# Antibody mutations against an Ead/Ea22-like family protein

The target is an Ead/Ea22-like family protein from Grisebachstrassevirus.

Target sequence: MTEEELEKIRKVAASAAKGPWKVGRDKWGNLIVYSPSIRNGMNNGGEIAELEFTTTQVDDANFIANARQDIPKLLDEIERLNSIIRELK

Starting antibody Fv, numbered sequentially along each chain: VH: EVQLVQSGPEVKKPGASIKVSCRASGYTFTRYLITWVRQAPGQGLEWMGWIYSKNGLTNSAQKFQGRVTMTTDTSTSTAYMEVRSLRSDDTAVYYCARRPVRSSVEPKEEYWGQGTLVTVSS VL: DIVMTQSPLSLPVTLGQPASISCRSSRGDPYTDDDTYVNWFQQRPGQSPRRLIHNTVYRDSGVPDRFSGSGSRTDFTLKISRVEAEDVGVYYCMQLLLLSYTFGQGTKVEIK

Structure prediction before any mutation:
């Protein structure tokens, strides 16, 4: 993976709505991914994505929500490992 | 003008099966869940399961898994619920109801069928 | 599995007086921090159930404003500010958890 590709991913993650993201419901009971920092009522506001009604709905929601936290952690680990590699030169 | 019209009452013997129909009209059938709920005489409401009319995806209460089959026929806008191996404690009124599958689906109102009395007696 | 426990199970009331029905869930929704999804239903004698309140607090269209809901986490309440004769019936709470529904046992409201 090139440094250019990593920076593109980091920029996308930095520009998205503030994390963490969580799985929840809207006011009608539909499954969503939301940001707690922009939620403004009983199961209302802060919606990032609404899930389609499928066999994997809950797993898809969990993947999307956790990716908001997990992608920055993976990028930080890649930077740490790259720093180690540079020191061996 | 939304209507959910269920099949008429039936009497069955233990061990038989029953298939209750729920014919929908006045809305886009494939954008809603059909939920099945039963009520034994003098008892409370009991959720049995739901079916997504578009693709036939179902979920059932643990109590009914293995005995209950839910299906739809989108060409007639009709949902079906079948209970196999009937017992006397399956005597109940069986209801269908609709629920939108997404926040963008209108109308939001929850409509119920009139109920179908199924009596299981020897 | 979860259990929804209603109290009281029988509620005789005088016309014009307030009524209050409690519902307790055995566990909250593990997928949200605070928000258990609870609806309230009314079943008048000889009729199909009717949803009154969705998501704890929101009245459905055509429901009189004397009905109100409140609560959070595991404790929920339906209130009727002034009971009318047409309010006789059985009231149910229901929790939606993941893809499953669970009803309470019902509370029978009747006029003294």
């Amino acid at each position: 993976m090139t440094e250019e590709e990593l920076e593109k991913i980091r920029k996308v993650a930095a520009s998205a709505a503030k994390g963490p993201w969580k799985v929840g419901r809207d006011k009608w009971g539909n499954l969503i991914v939301y940001s707690p920092s922009i939620r403004n009522g009983m199961n209302n506001g802060g919606e990032i994505a609404e899930l389609e009604f499928t066999t994997t709905q809950v797993d898809d929601a969990n993947f999307i929500a956790n990716a908001r936290q997990d992608i920055p952690k993976l990028l930080d680990e890649i930077e740490r490992l790259n720093s180690i590699i540079r020191e061996l030169k | 003008e939304v209507q959910l019209v269920q099949s008429g009452p039936e009497v069955k013997k233990p061990g038989a099966s029953i298939k209750v129909s729920c014919r929908a009209s006045g809305y886009t059938f494939t954008r809603y869940l059909i939920t099945w709920v039963r009520q034994a005489p003098g008892q409370g409401l009991e959720w049995m399961g739901w079916i997504y009319s578009k693709n036939g995806l179902t979920n059932s209460a643990q109590k009914f898994q293995g005995r209950v089959t839910m299906t739809t026929d989108t060409s007639t806008s009709t949902a079906y619920m079948e209970v196999r191996s009937l017992r006397s404690d399956d005597t109940a009124v069986y209801y269908c109801a609709r629920r939108p599958v997404r926040s963008s689906v209108e109308p939001k109102e929850e409509y119920w069928g009139q109920g179908t009395l199924v009596t299981v007696s020897s | 599995d979860i259990v929804m426990t209603q109290s009281p199970l029988s509620l005789p009331v005088t016309l014009g007086q307030p009524a209050s029905i409690s519902c307790r869930s055995s566990r909250g929704d593990p997928y949200t921090d605070d928000d258990t999804y609870v609806n309230w239903f009314q079943q008048r004698p000889g009729q199909s159930p009717r949803r009154l309140i969705h998501n704890t607090v929101y009245r459905d269209s055509g429901v009189p404003d004397r009905f109100s809901g409140s609560g959070s986490r595991t404790d929920f309440t339906l209130k009727i500010s002034r009971v009318e004769a047409e309010d006789v019936g059985v009231y149910y709470c229901m929790q939606l958890l993941l893809l499953s529904y669970t009803f309470g046992q019902g509370t029978k409201v009747e006029i003294k």

All structures and binding outcomes here are computed predictions, not measurements.

## VH S103->I + VL Y31->F + VL D33->L

What happens when three CDR side chains become more hydrophobic? Predicted affinity falls, and the starting design remains the current lead. The variant cannot be placed reliably on the target. It removes the VH S103 hydroxyl beside target E50 and the VL D33 salt bridge to target K22, and alters VL Y31 against target V58, so no single cause stands out.

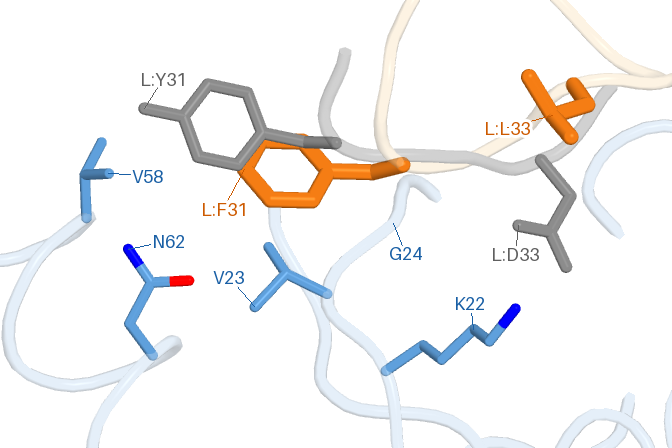
VL Y31->F + VL D33->L overlaid on the earlier pose near target K22 and V58, with old side chains gray, new ones orange and target residues blue. The close-ups each come from a single predicted structure, whose polar contacts are dashed; only those that persist from model to model count as bonds in the text.

## VH R102->S

How does a small serine fare in place of this CDR-H3 arginine? Predicted affinity rises, making this the current lead. The salt bridge to target E52 disappears, and serine only grazes target N30 and E50. New hydrogen bonds join VH R99 to target N30 and VL Y58 to target N43, so the shorter side chain may let other residues settle better.

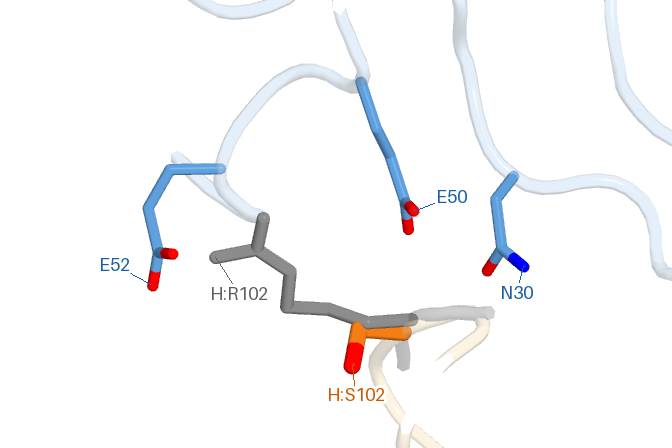
VH R102->S with target N30, E50 and E52.

## VL Y37->A

Can alanine stand in for this CDR-L1 tyrosine? The modelled interface deteriorates. Tyrosine lies against target R25, K27, W28 and G29 and hydrogen-bonds to the backbone of the last three. Alanine merely brushes target R25, probably lacking both the bulk and the polar group this turn needs.

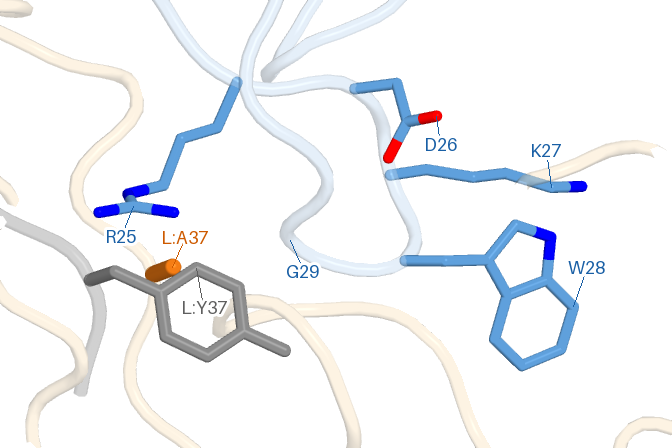
VL Y37->A with target R25 through G29.

## VH V101->H + VL Y31->N

What follows from polar replacements in CDR-H3 and CDR-L1? Predicted affinity decreases sharply, and no dependable binding arrangement emerges. In the current lead, VH V101 lightly touches target N30 and F53, while VL Y31 rests on target V58. Losing hydrophobic cover at either site could contribute.

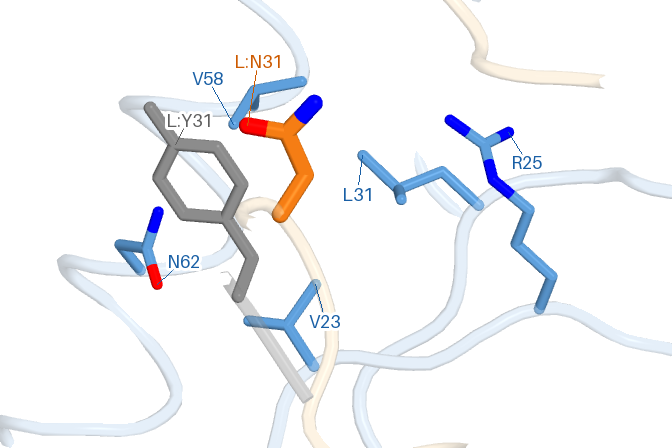
VL Y31->N overlaid on the earlier pose near target V23, R25 and V58.

## VL D35->E + VL T56->I + VL L98->Y

How does one mutation in each VL CDR affect the design? Predicted binding is greatly improved, and all three carry forward in the current lead.

VL D35 has no stable contact, whereas the longer glutamate forms a salt bridge with target K22 and a hydrogen bond with target Y34. VL Y98 keeps leucine's backbone bond to target R25 and its contact with V58, then adds packing and a hydrogen bond to D59 on the target helix. VL position 56 makes no lasting contact either way. The added reach looks useful, but the credit cannot be divided.

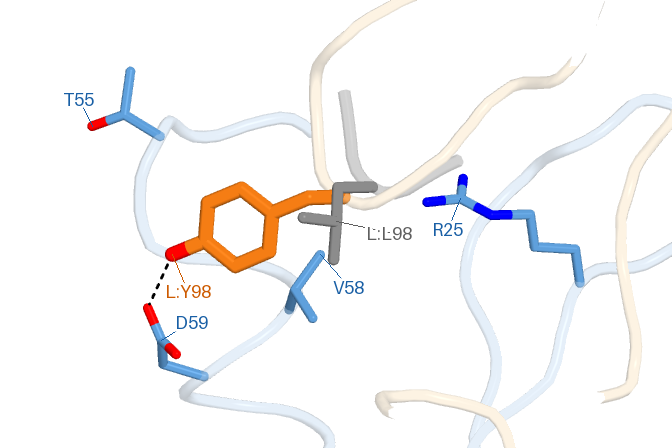
VL L98->Y with target R25, T55, V58 and D59.

## VL Y37->R + VL N55->S + VL Y98->L

Where does exchanging two VL tyrosines and an asparagine leave the design? It ranks much worse, with its placement uncertain. The mutations remove the VL Y37 ring from the target turn, shorten VL N55, which bonds to target N43, and take away the VL Y98 hydroxyl near target D59. Several anchors are probably disturbed together.

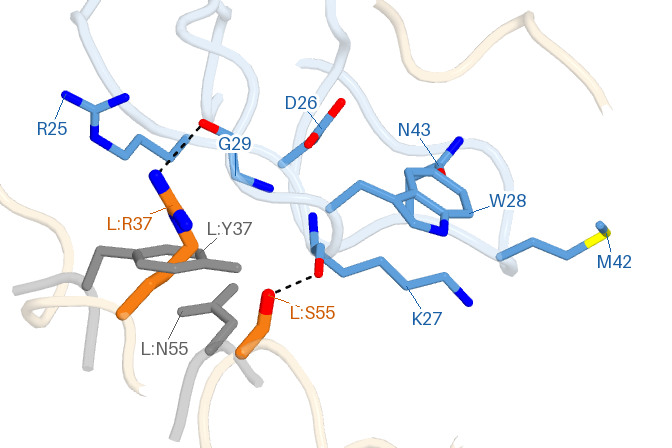
VL Y37->R + VL N55->S with target R25 through G29, M42 and N43.

## VH S102->R + VL E35->D

What comes of restoring two starting residues? Predicted affinity falls steeply. VH R102 regains its salt bridge to target E52. The shorter VL D35 loses target K22 and Y34, bonding to target N43 through backbone instead, and VL Y58 lets go of that asparagine. The result fits the earlier preference for serine, though either reversal may contribute.

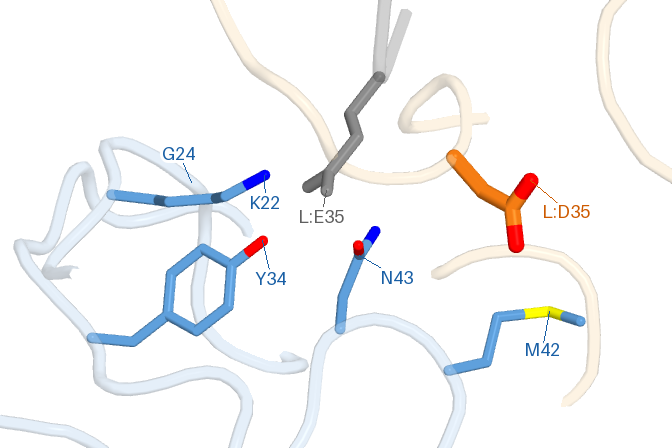
VL E35->D with target K22, Y34 and N43.

## VH K108->R + VL Y31->D + VL L96->A

How do these mutations across three CDRs compare with the current lead? The modelled interface deteriorates markedly. VH R108 still meets target W28 and VL D31 still meets target V58, but VL A96 loses leucine's contact with target R25. That gap, or a charge placed against valine, may be costly.

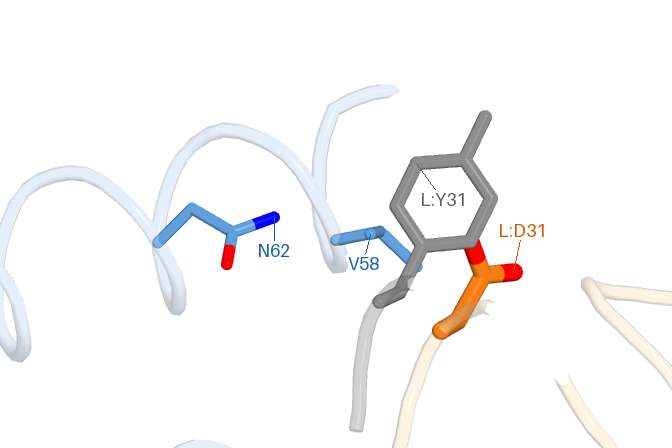
VL Y31->D with target V58 and N62.

## VH K108->F + VL Y31->Q + VL L99->K

What if one CDR loses a lysine, another gains one, and a tyrosine becomes glutamine? Predicted binding is strongly reduced, and the complex is too uncertain to read. The original residues cover target W28 (VH K108), V58 (VL Y31), and T55 and Q57 (VL L99). Which replacement matters most is unresolved.

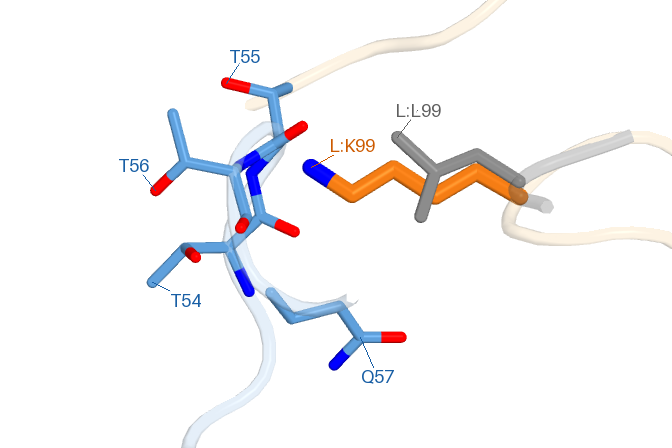
VL L99->K overlaid on the earlier pose near target T54 through Q57.

## VL E35->W + VL Y37->E + VL L96->D

What is the effect of a tryptophan and two new acids in VL? Predicted affinity drops sharply, with no reliable placement. VL position 35 loses the carboxylate that pairs with target K22 and Y34. Acids also replace VL Y37 and L96 beside target R25, and the nearby positive charge may not compensate for their lost packing.

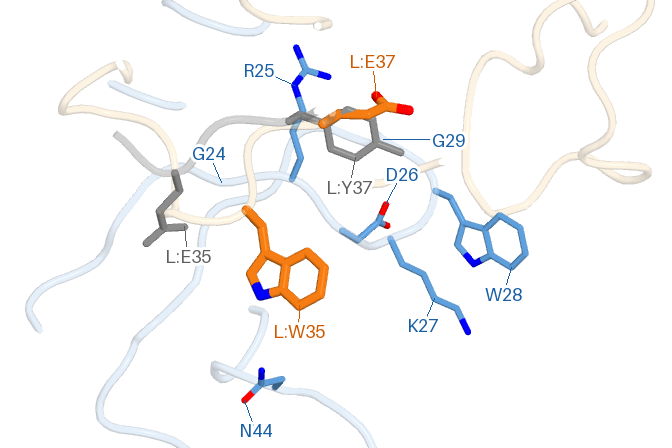
VL Y37->E + VL E35->W with target G24 through G29 and N44.

## VH S103->R + VL T32->I + VL L96->A

How does the design respond to two larger side chains and a smaller one? It ranks far worse. VH R103 gains a salt bridge to target E47 but loses serine's side-chain bond to E50. VL I32 extends beyond target V23 and G24 to R25 and L31, while VL A96 hardly reaches target R25. VL Y98 also loses its bond to target D59, suggesting that the new contacts displace useful ones.

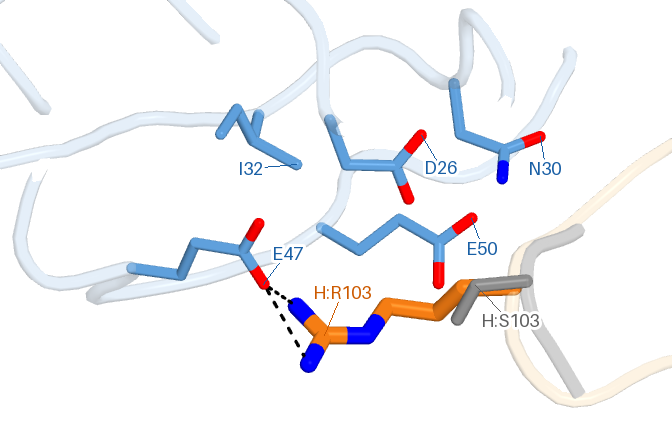
VH S103->R with target N30, E47 and E50.

## VH S102->R + VH K108->L + VL Y31->D

Does the starting arginine behave differently alongside two other mutations? Predicted affinity again decreases substantially. VH R102 pairs with target E52, and VH L108 retains target W28. VL D31 only skims target V23, V58 and N62, and VL Y98 loses target D59. A weaker hold on the helix is a plausible contributor.

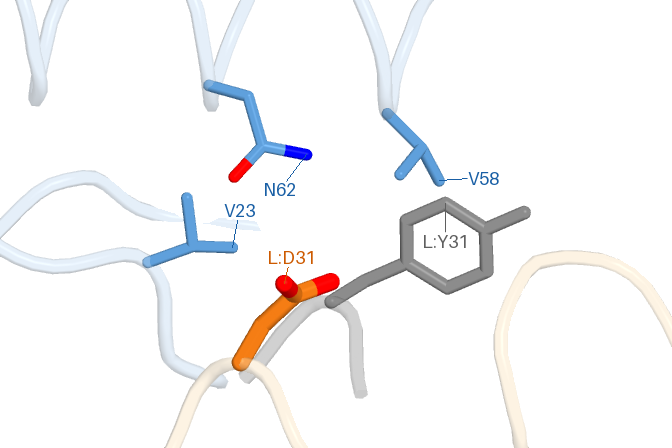
VL Y31->D with target V23, V58 and N62.

## VL Y31->G + VL L96->F

What results from removing a ring in CDR-L1 and adding one in CDR-L3? Predicted binding is reduced. VL F96 keeps target R25 and adds F53, but VL G31 gives up target V58. VH R99 and VL Y37 each lose a backbone bond to the target turn, hinting at a shifted fit.

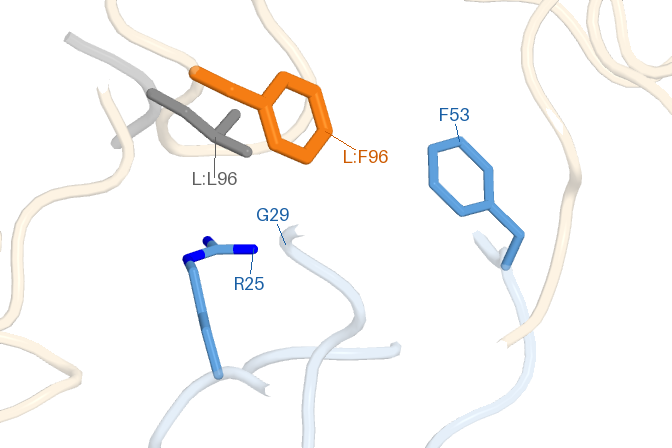
VL L96->F with target R25, G29 and F53.

## VL Y98->W

How does a larger aromatic perform in CDR-L3? Predicted affinity falls. Tryptophan preserves the backbone bond to target R25 and the contact with V58, but loses both packing and hydrogen bonding to target D59. Tyrosine's shape and hydroxyl seem better matched to this helix.

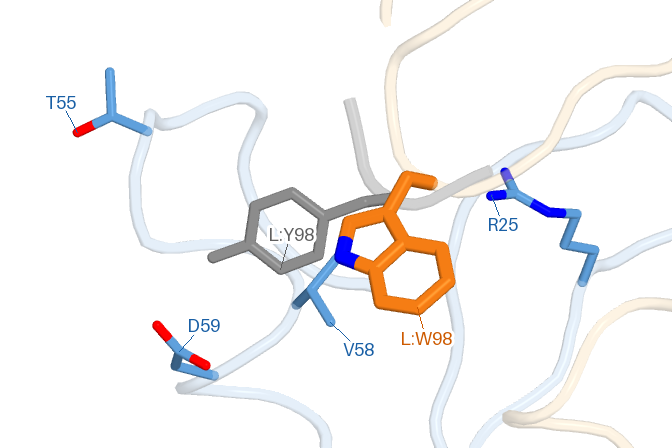
VL Y98->W with target R25, T55, V58 and D59.

## VL L96->I

Does swapping leucine for its isomer matter? The variant ranks worse. Both residues lie against target R25, so the local contacts do not explain the result. Earlier branching may nudge CDR-L1, where VL D33 and E35 loosen their hold on target K22.

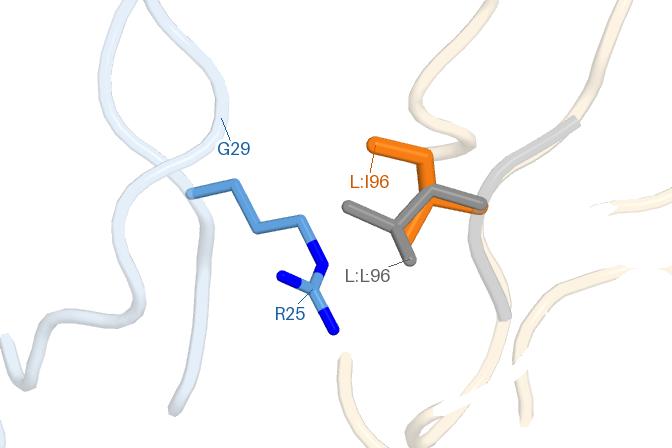
VL L96->I with target R25 and G29.

## VH K108->H + VL D33->R

What does a CDR-H3 histidine do together with a charge reversal in CDR-L1? The modelled interface deteriorates. VH H108 maintains contact with target W28, while VL R33 replaces a salt bridge with a positive charge close to target K22. Repulsion is a likely factor, though the histidine is not tested alone.

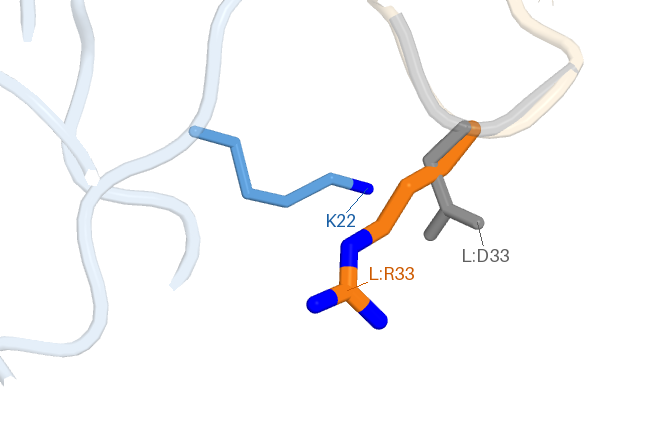
VL D33->R with target K22.

## VL Y58->I

Can an aliphatic residue replace this CDR-L2 tyrosine? Predicted affinity decreases greatly. Isoleucine still touches target K27 but loses the packing and hydrogen bond to target N43. VL V57 also leaves target M42, and VL E35 loses target K22 and Y34. The tyrosine appears to steady this whole side of the interface.

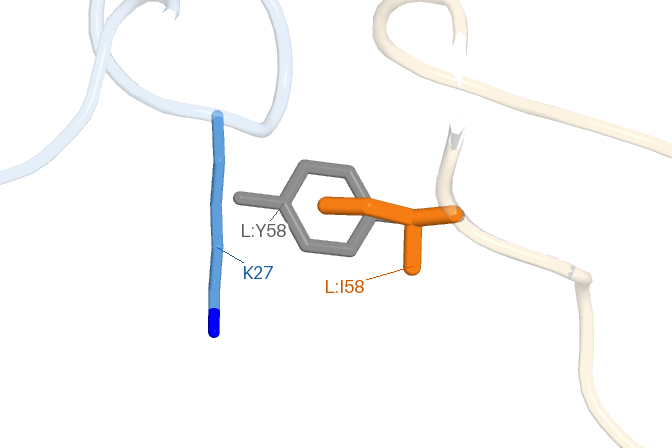
VL Y58->I with target K27, the old binder overlaid on the new pose.

## VH E110->D + VL D33->N

What happens when one acid is shortened and another neutralized? Predicted affinity increases, and this variant becomes the current lead. VH position 110 has no persistent target contact before or after. VL N33 only grazes target K22, and both VL positions 33 and 35 lose their salt bridges to it. The contacts do not explain the gain, but those bridges appear dispensable here.

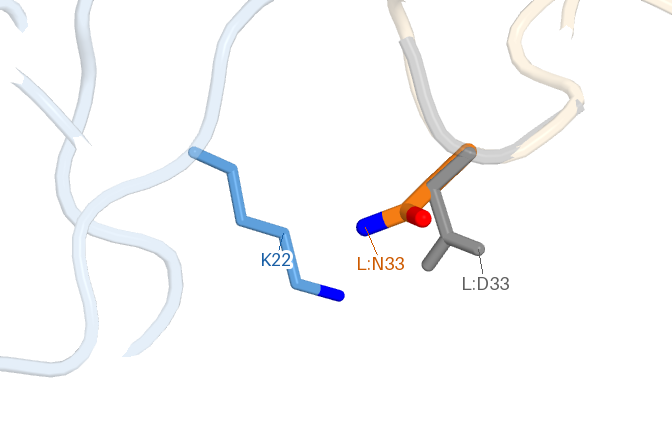
VL D33->N with target K22.

## What this target wants from a binder

The best design carries VH R102->S + VH E110->D + VL D33->N + VL D35->E + VL T56->I + VL L98->Y. It ranks far better than the start, with a confidently predicted interface.

Final sequence: VH: EVQLVQSGPEVKKPGASIKVSCRASGYTFTRYLITWVRQAPGQGLEWMGWIYSKNGLTNSAQKFQGRVTMTTDTSTSTAYMEVRSLRSDDTAVYYCARRPVSSSVEPKEDYWGQGTLVTVSS VL: DIVMTQSPLSLPVTLGQPASISCRSSRGDPYTNDETYVNWFQQRPGQSPRRLIHNIVYRDSGVPDRFSGSGSRTDFTLKISRVEAEDVGVYYCMQLLYLSYTFGQGTKVEIK

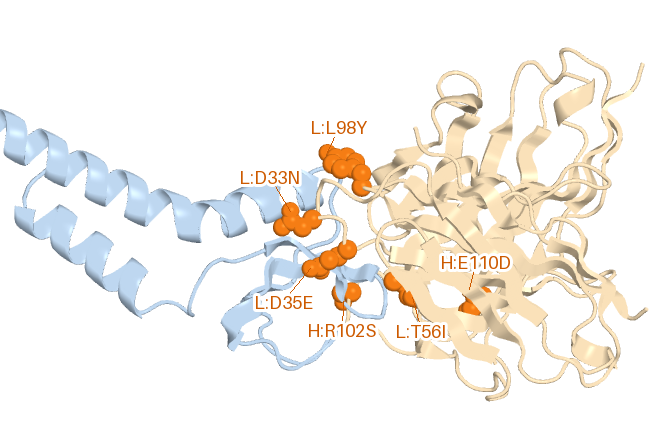
The final complex, with the target pale blue, the binder pale orange and side chains that differ from the start as orange spheres.

The predictions favor three VL tyrosines that combine packing with hydrogen bonds: Y37 at the target's R25 to G29 turn, Y58 at target K27 and N43, and Y98 at target V58 and D59. Single mutations support each, as they do leucine at VL 96 and serine over arginine at VH 102.

With less direct evidence, they favor tyrosine at VL 31 against target V58, glutamate at VL 35 reaching target Y34, and serine at VH 103 bonding to target E50. The final model also retains VH L33, W50 and Y52 around target F53, VH K108 against target W28, and VH R99 and VL N55 as hydrogen-bond partners for the target turn and N43, respectively.

The predictions argue against replacing the anchoring tyrosines, placing a positive charge beside target K22, or adding salt bridges at the expense of an existing fit.